# Editing a minibinder against a collagen repeat protein

The target is a collagen triple helix repeat-containing protein from Flavobacteriaceae.

Target sequence: MKTQTIQTLMSKTKFVLLAFLVAFSYSCSPEDGNDGAPGPAGEDGNANVVSSDWFSIQFDYTNGANDYGYMSIDIPNYQEFVDNGGMAMVYLKQTLGNDYIIHPLPFEDVFNFALANVPSEGVENSLIIFANQSNVIDLETEPNLTFRYVLVPGNAMNKKATDLTKMSYEEAMSHFKIKQ

Starting binder sequence: SEEEVFEEFVRLFIKIAENGSTPEEDERLKKLYVSIIFHGVNPVYKRIAAKLYIKYQIIKRKREEAAQ

In silico complex, binder last:
């Protein structure tokens, strides 16, 4: 029966989609990934993909049992970002000695994320990273577990994946600021 | 089998949590964890392994800090 195949395919599909999105984001950036030279900002026709550095989770809330918490990250111009179909992606880098795995969220019911505006709960216009783990506060000081988010505006034109078949050569050179 | 790998992982984690680990046990736990994540198909095993391995990483770091 195909039911178990669907579950397996969905798991593989999530990893494939993550790999494409991560690679797509990096291939669109300039060669300089440093904080001092964020490449795509302001030069890509107002279509800006924002990527954080790897950071340790810092909880804005933990429950009384210390087995659940979340970090809240303010999203500038949140309503516009959401209304225009903005997307967020979150990754966990798990360091295993000299090796690592970069997991997309949701990761195994341990970590998840959401874009949320729930003022009654003190969560406003935020990207929320959730954690479910015993002694959850210990995650704040664990260097083997770091997070990265990527924010893609809904009107973002992927500069390399922009539909070049609909641009003239001159339009493409102007759009990407390439000298002829 | 996947069940045998998972059972060994859990037993080794419990031993380490209670008594600490040798370098050989650390390497074995890592190998079992990676096997569950990359080759396992049982989502319950993956979920449990994720939680236990994260706990192991925290415990091990705290023990190393306390020993210094």
């Amino acid at each position: 029966m195909k039911t178990q195949t669907i579950q397996t395919l969905m798991s593989k599909t999530k990893f494939v989609l993550l790999a494409f999105l991560v690679a797509f984001s990096y291939s669109c950036s300039p060669e300089d990934g440093n904080d001092g030279a964020p490449g795509p900002a302001g030069e890509d026709g107002n279509a800006n993909v924002v990527s954080s550095d790897w950071f340790s989770i810092q909880f804005d809330y933990t429950n009384g049992a210390n087995d659940y918490g979340y970090m809240s990250i303010d999203i500038p111009n949140y309503q516009e970002f959401v209304d225009n179909g903005g997307m967020a992606m979150v990754y966990l880098k798990q360091t295993l000695g000299n090796d690592y795995i970069i997991h997309p969220l949701p990761f195994e019911d341990v970590f998840n994320f959401a874009l949320a505006n729930v003022p009654s709960e003190g969560v406003e216009n935020s990207l929320i990273i959730f954690a479910n783990q015993s002694n959850v506060i210990d995650l704040e000081t664990e260097p083997n577990l770091t997070f990265r988010y990527v924010l893609v505006p809904g009107n973002a034109m992927n500069k390399k994946a922009t539909d070049l078949t609909k641009m003239s050569y001159e339009e493409a050179m102007s759009h990407f600021k390439i000298k002829q | 089998s996947e069940e045998e790998v998972f059972e060994e992982f859990v037993r080794l984690f419990i031993k380490i949590a209670e008594n600490g680990s040798t370098p050989e046990e650390d390497e074995r736990l890592k190998k079992l964890y990676v096997s569950i994540i990359f080759h396992g198909v049982n989502p319950v095993y993956k979920r449990i392994a994720a939680k236990l391995y994260i706990k192991y990483q925290i415990i091990k770091r705290k023990r190393e800090e306390a020993a210094q």

Every structure and outcome here is a computer prediction, with no lab measurement behind it.

## Candidate 1

What is the call on K46Y+K55L: keep, cut or indifferent?

Prediction: Cut; modelled binding worsens sharply.

Both edits remove a positive charge from the binder's third helix. Tyr46 rests against target Glu108, which Lys46 only grazes. Leu55 trades a hydrogen bond to target Ser134 for packing against that serine and Ala23, while binder Ile58 loses target Glu142. Neither edit can be blamed alone.

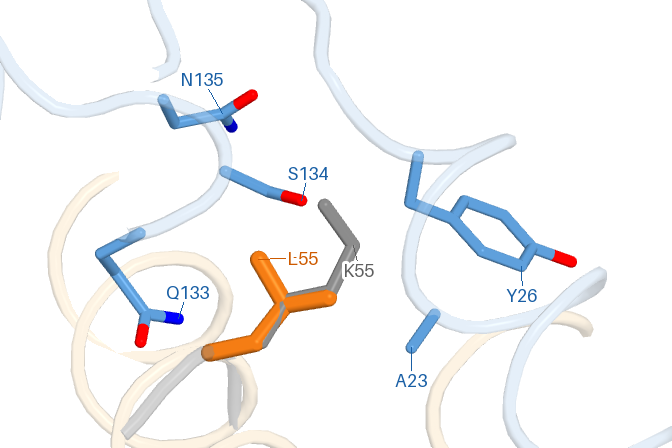
K55L near target Ala23, Gln133 and Ser134, with the old side chain gray, the new one orange and target residues blue. These views use one predicted model apiece and draw its polar contacts as dashes; the discussion ignores those that don't recur across predictions.

## Candidate 2

Does V41T+K46R retain, exceed or fall short of the parent's predicted binding?

Prediction: It exceeds it and becomes the parent.

Binder position 41 lies in a loop and makes no lasting target contact as valine or threonine. Arg46 lies against target Glu108 and forms a salt bridge that lysine does not. Arginine's longer reach and broad charged tip offer a plausible explanation, though the edits are not tested separately.

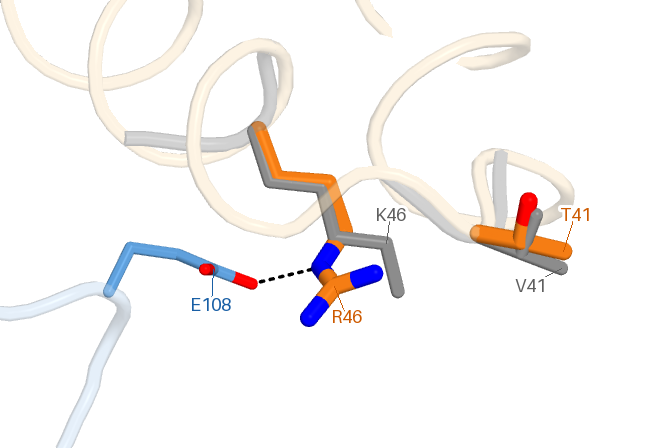
V41T+K46R, shown with target Glu108.

## Candidate 3

How would K51R change the interaction with the target?

Prediction: It likely wouldn't change it, so the parent stays.

In the third helix, binder Lys51 touches target Val110 and hydrogen bonds to the backbone of Asn132. Arginine gives up both, instead leaning on Asn132 and forming a salt bridge with target Asp109. Its backbone still bonds to target Gln133. The gains and losses appear to balance.

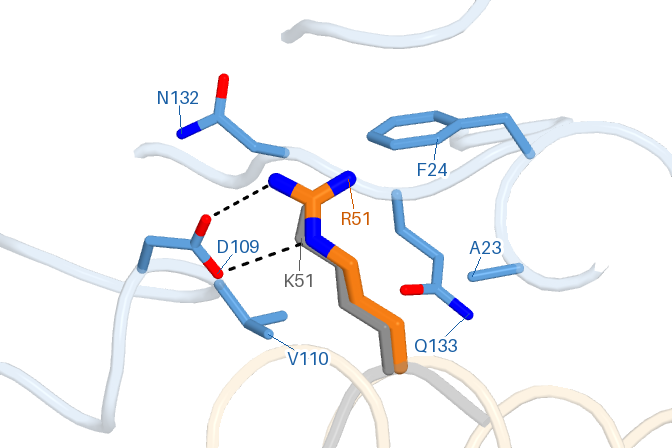
K51R among target Asp109, Val110, Asn132 and Gln133.

## Candidate 4

Which word fits the predicted binding of R46D: stronger or weaker?

Prediction: Weaker, and the parent keeps Arg46.

Aspartate replaces the salt bridge to target Glu108 with a nearby like charge. The binder shifts, its Arg47 loses target Asp109 to Lys51, and some first-helix contacts disappear. Repulsion is the likely cause, suggesting that this acidic target loop prefers a positive partner.

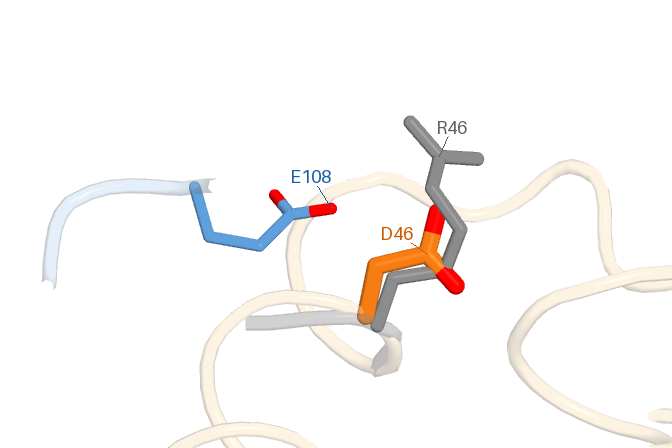
R46D beside target Glu108.

## Candidate 5

Does I54Y+K55Q enhance predicted binding?

Prediction: No, it greatly reduces it, and both edits are dropped.

Binder Ile54 sits against target Gln133 and Leu145. Tyrosine keeps these, reaches Leu139 and bonds to the Asn135 backbone. Binder Gln55 still bonds to target Ser134, but no longer to its backbone.

Earlier in the same helix, binder Arg47, Ala50 and Lys51 lose contacts with target Asp109, Glu108 and Gln133, respectively. The bulky ring may unseat the helix, although the paired edits leave that uncertain.

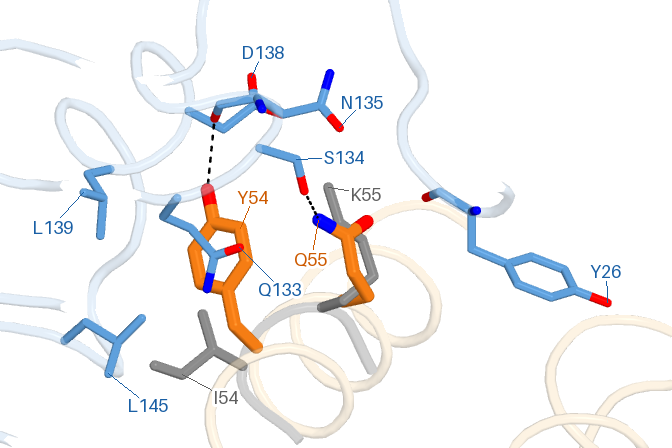
I54Y+K55Q near target Gln133, Ser134, Asn135, Leu139 and Leu145.

## Candidate 6

What happens to predicted binding with Y53F?

Prediction: It likely stays put, and so does the parent.

Binder Tyr53, in the third helix, lies against target Leu96, and phenylalanine does the same. The ring supplies this nonpolar contact, so the hydroxyl seems dispensable.

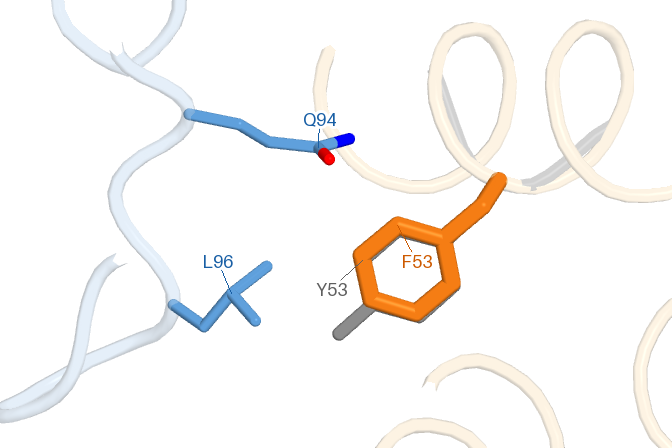
Y53F beside target Gln94 and Leu96.

## Candidate 7

Is Q57L one to keep, cut or treat with indifference?

Prediction: Cut; computed binding is far worse.

From the third helix, binder Gln57 hydrogen bonds to target Gln94 and the backbone of Thr95. Leucine's side chain can make neither bond and only brushes its surroundings. Binder Tyr33 and Ile54 gain packing with target Leu96 and Phe111, respectively, but this apparently cannot make up for the lost polar anchor.

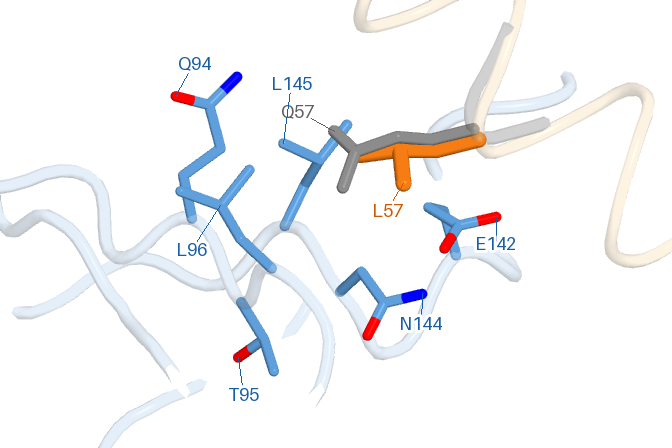
Q57L among target Gln94, Thr95, Glu142, Asn144 and Leu145.

## Candidate 8

Does E18N+I48Y match, beat or trail the parent's modelled binding?

Prediction: It matches it, and neither edit is carried forward.

In the binder's first helix, Asn18 preserves glutamate's hydrogen bond to target Tyr26 but loses the packing. In its third helix, Tyr48 meets target Ala19 and Phe20, whereas isoleucine meets Val16. Exchanging contacts along this largely hydrophobic stretch near the target's N-terminus brings no net gain.

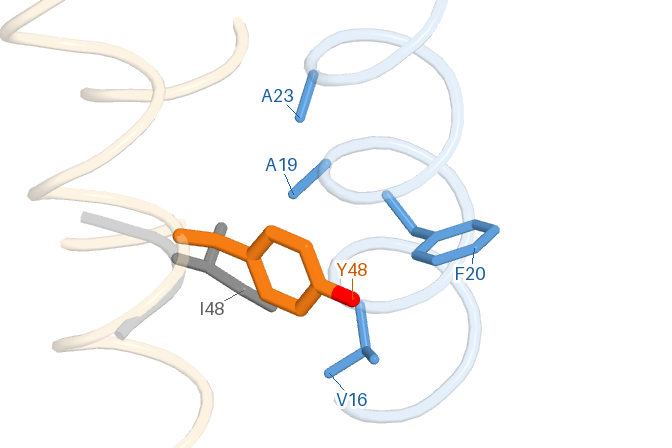
I48Y near target Val16, Ala19 and Phe20.

## Candidate 9

How would I48M affect the modelled interaction?

Prediction: It would probably leave it as it is; the parent stands.

Binder Met48 loses isoleucine's contact with target Val16 and finds no stable replacement. The binder also moves, letting go of target Lys12, Phe15 and Cys28. That these losses cost so little suggests the N-terminal stretch contributes little.

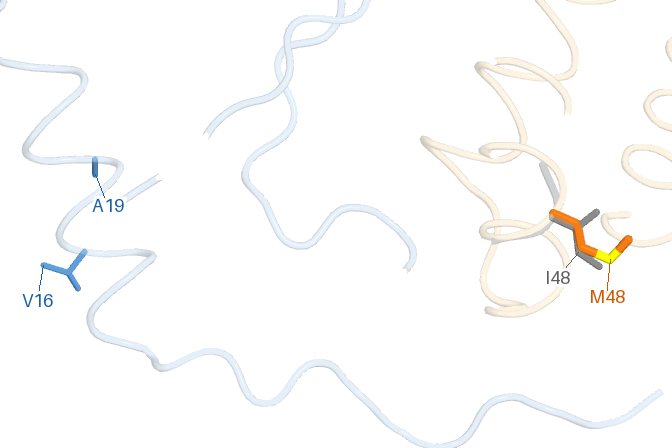
I48M with target Val16 and Ala19.

## Candidate 10

Is I14D+V44S predicted to bind more strongly or more weakly?

Prediction: Neither; about equal, so the parent is unchanged.

Two nonpolar binder residues become polar. Ile14 in the first helix contacts target Val22, and Val44 in the third skims Val16, while neither replacement holds a contact. The binder shifts and its Lys55 loses a bond to target Ser134. Both hydrophobic contacts look expendable.

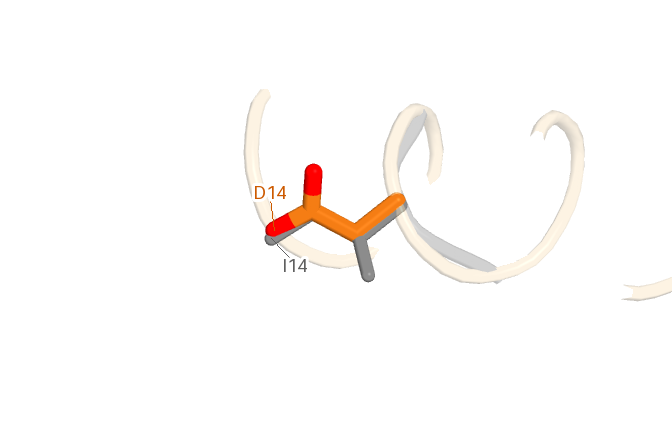
I14D, with no target residue close enough to be drawn.

## Candidate 11

Does R11L improve computed binding?

Prediction: No, it is essentially unaltered, and Arg11 stays.

Binder Arg11, in the first helix, leans on target Phe15, as does leucine. Either can offer a hydrocarbon surface to the ring, so the charge seems unnecessary. A new salt bridge between binder Lys62 and target Glu31 brings no evident benefit.

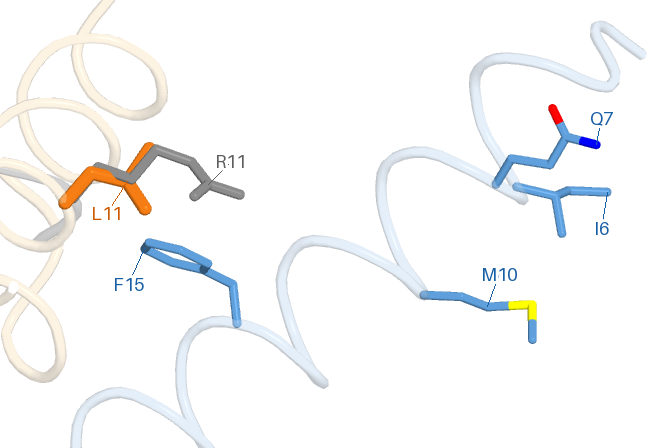
R11L near target Met10 and Phe15.

## Candidate 12

What becomes of modelled binding with R11I+P43K?

Prediction: It likely holds level; the parent remains.

Binder Ile11 also keeps the contact with target Phe15. At the start of the binder's third helix, Pro43 only grazes target Glu108, and lysine forms no steady contact there. Being near an acidic loop evidently does not guarantee a salt bridge.

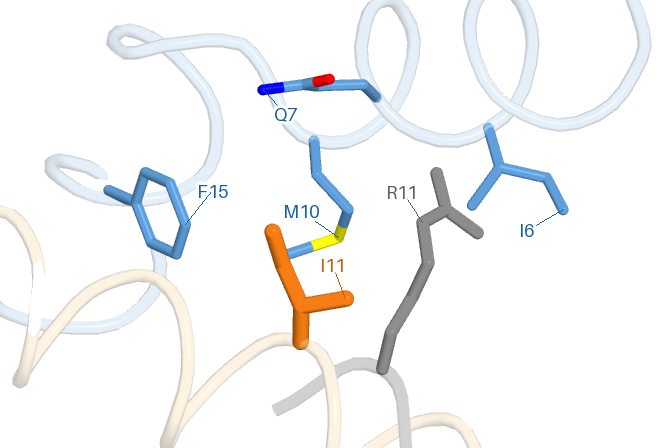
R11I near target Met10 and Phe15.

## Candidate 13

What is the verdict on F13L: keep, cut or indifferent?

Prediction: Indifferent; expected binding is flat, and Phe13 stays.

Binder Phe13, in the first helix, rests on target Val22, while the smaller leucine just brushes Phe20. The binder shifts, losing target Lys12 and Phe15 and picking up Met10. Again, contacts with the N-terminal stretch appear interchangeable.

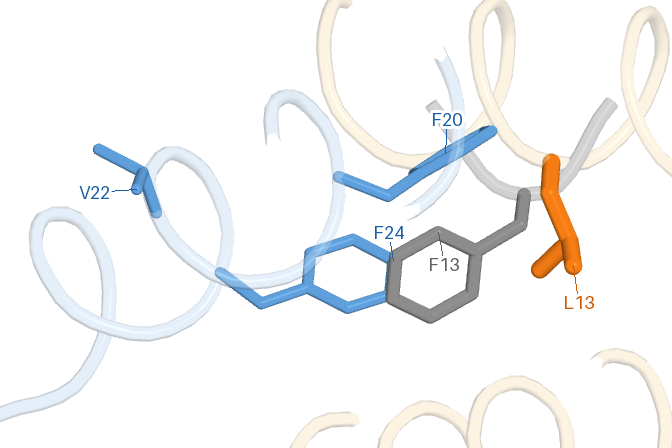
F13L near target Phe20, Val22 and Phe24.

## Candidate 14

Does F38E retain, exceed or fall short of the parent's computed binding?

Prediction: It exceeds it, and the new parent carries F38E along with V41T+K46R.

Binder Phe38, in the second helix, sits against target Ile101. Glutamate hardly reaches that residue and forms no new salt bridge. The binder settles differently, releasing target Lys12 and Cys28. These contacts do not explain the improvement, though the single edit shows that an aromatic ring is not needed here.

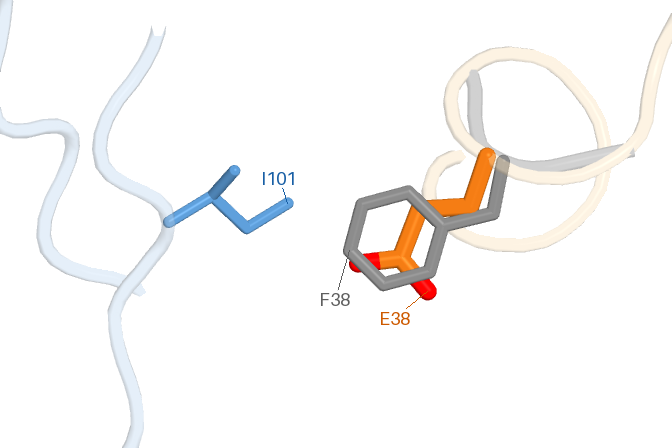
F38E beside target Ile101.

## Candidate 15

What would V10F do to the predicted interaction?

Prediction: Probably nothing, so Val10 stays.

In this parent, binder Val10 in the first helix has no persistent target contact, and the larger phenylalanine finds none either. The binder moves and its Lys55 loses the bond to the backbone of target Ser134, at no apparent cost.

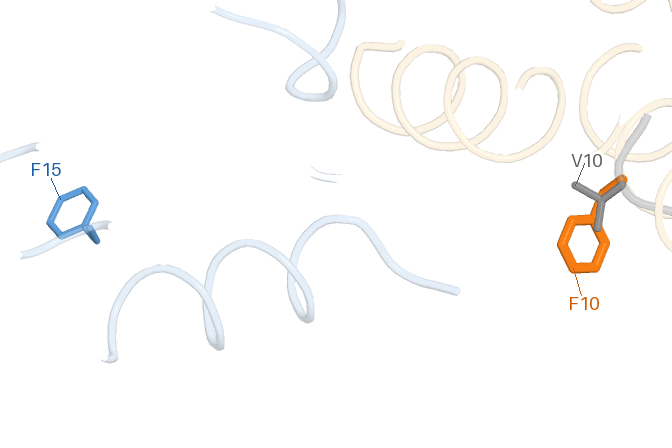
V10F with target Phe15.

## Candidate 16

Is the modelled binding of K55Y stronger or weaker?

Prediction: Neither; about equal, and the parent keeps Lys55.

Binder Tyr55 gives up lysine's hydrogen bonds to target Ser134 and only skims that loop. Binder Ile58 also loses target Glu142. Similar losses occur in candidate 1, so they alone probably do not explain its steep decline. The Ser134 bonds look optional, at least in this parent.

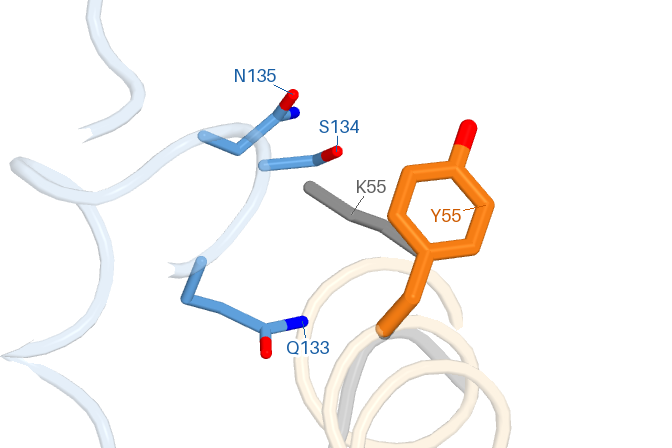
K55Y beside target Gln133, Ser134 and Asn135.

## Candidate 17

Does Q57L enhance predicted binding in the parent carrying Glu38?

Prediction: No, it reduces it, and Gln57 stays.

This time binder Leu57 nestles against target Gln94, Leu96 and Leu145 as the binder shifts. Binder Ile54 gains target Phe111, while Lys30 loses packing with target Asp99. The decline is smaller than in candidate 7, perhaps because leucine fits more closely. In both parents, however, the hydrogen bonds to target Gln94 and Thr95 vanish, the likely shared cause.

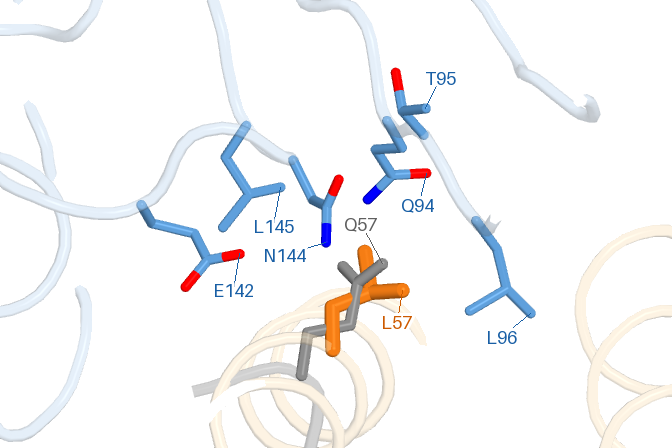
Q57L among target Gln94, Thr95, Leu96 and Leu145.

## Candidate 18

What happens to computed binding with L52W+Y53H?

Prediction: It likely stays put, and neither edit is kept.

Both edits lie in the binder's third helix. Position 52 makes no lasting target contact before or after, and His53 only brushes target Leu96, where tyrosine packs. As the binder shifts, its Lys51 leaves target Asn132 and takes over Asp109 from Arg47, and its Ile54 gains target Phe111. These exchanges may offset one another.

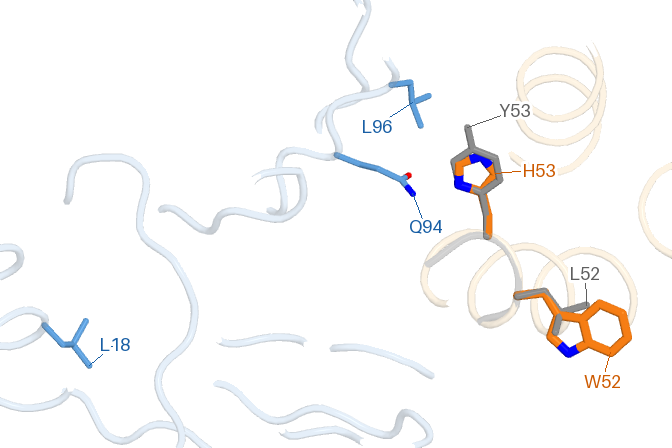
L52W+Y53H with target Leu18, Gln94 and Leu96.

## The best design and what the target wants

The best design is candidate 14, carrying F38E+V41T+K46R. It is predicted to bind far better than the start, with a confidently modelled interface.

Its sequence: SEEEVFEEFVRLFIKIAENGSTPEEDERLKKLYVSIIEHGTNPVYRRIAAKLYIKYQIIKRKREEAAQ

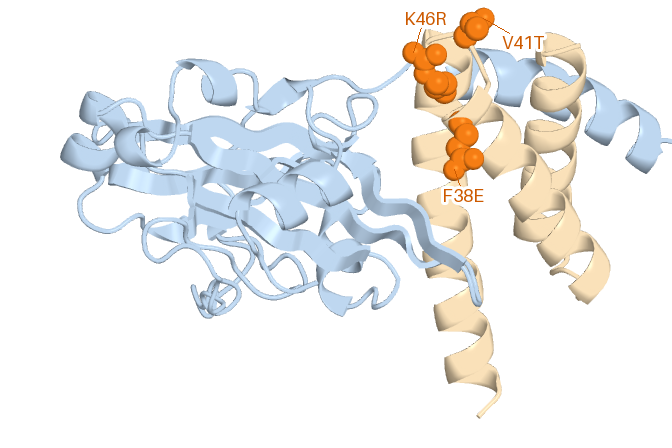
The whole complex, with the target pale blue, the binder pale orange and side chains that differ from the start as orange spheres.

The predictions favor an interface carried by the binder's third helix. The clearest preferences are for glutamine at 57, bonding to target Gln94 and Thr95, and a positive side chain at 46, with arginine pairing with target Glu108. Binder position 51 accepts lysine or arginine, and 53 accepts tyrosine or phenylalanine against target Leu96. Position 54 is safest left as isoleucine against target Gln133 and Leu145.

Other modelled contacts are never edited, so their individual worth is unknown. Binder Lys30, Arg47, Arg61 and Lys62 form salt bridges with target Asp99, Asp109, Glu142 and Asp138, respectively. Binder Tyr33 bonds to target Gln94, small Ala50 fits against target Phe107 and Glu108, and Ile58 lies against target Asp138 and Glu142.

Overall, the predictions favor positive charges facing the target's acidic residues, a polar anchor at binder position 57 and, for unclear reasons, glutamate over phenylalanine at 38. They disfavor aspartate at 46, leucine at 57, and the pairs K46Y+K55L and I54Y+K55Q. None of the edits facing the target's N-terminal stretch from the first helix or from positions 44 and 48 brings a predicted gain.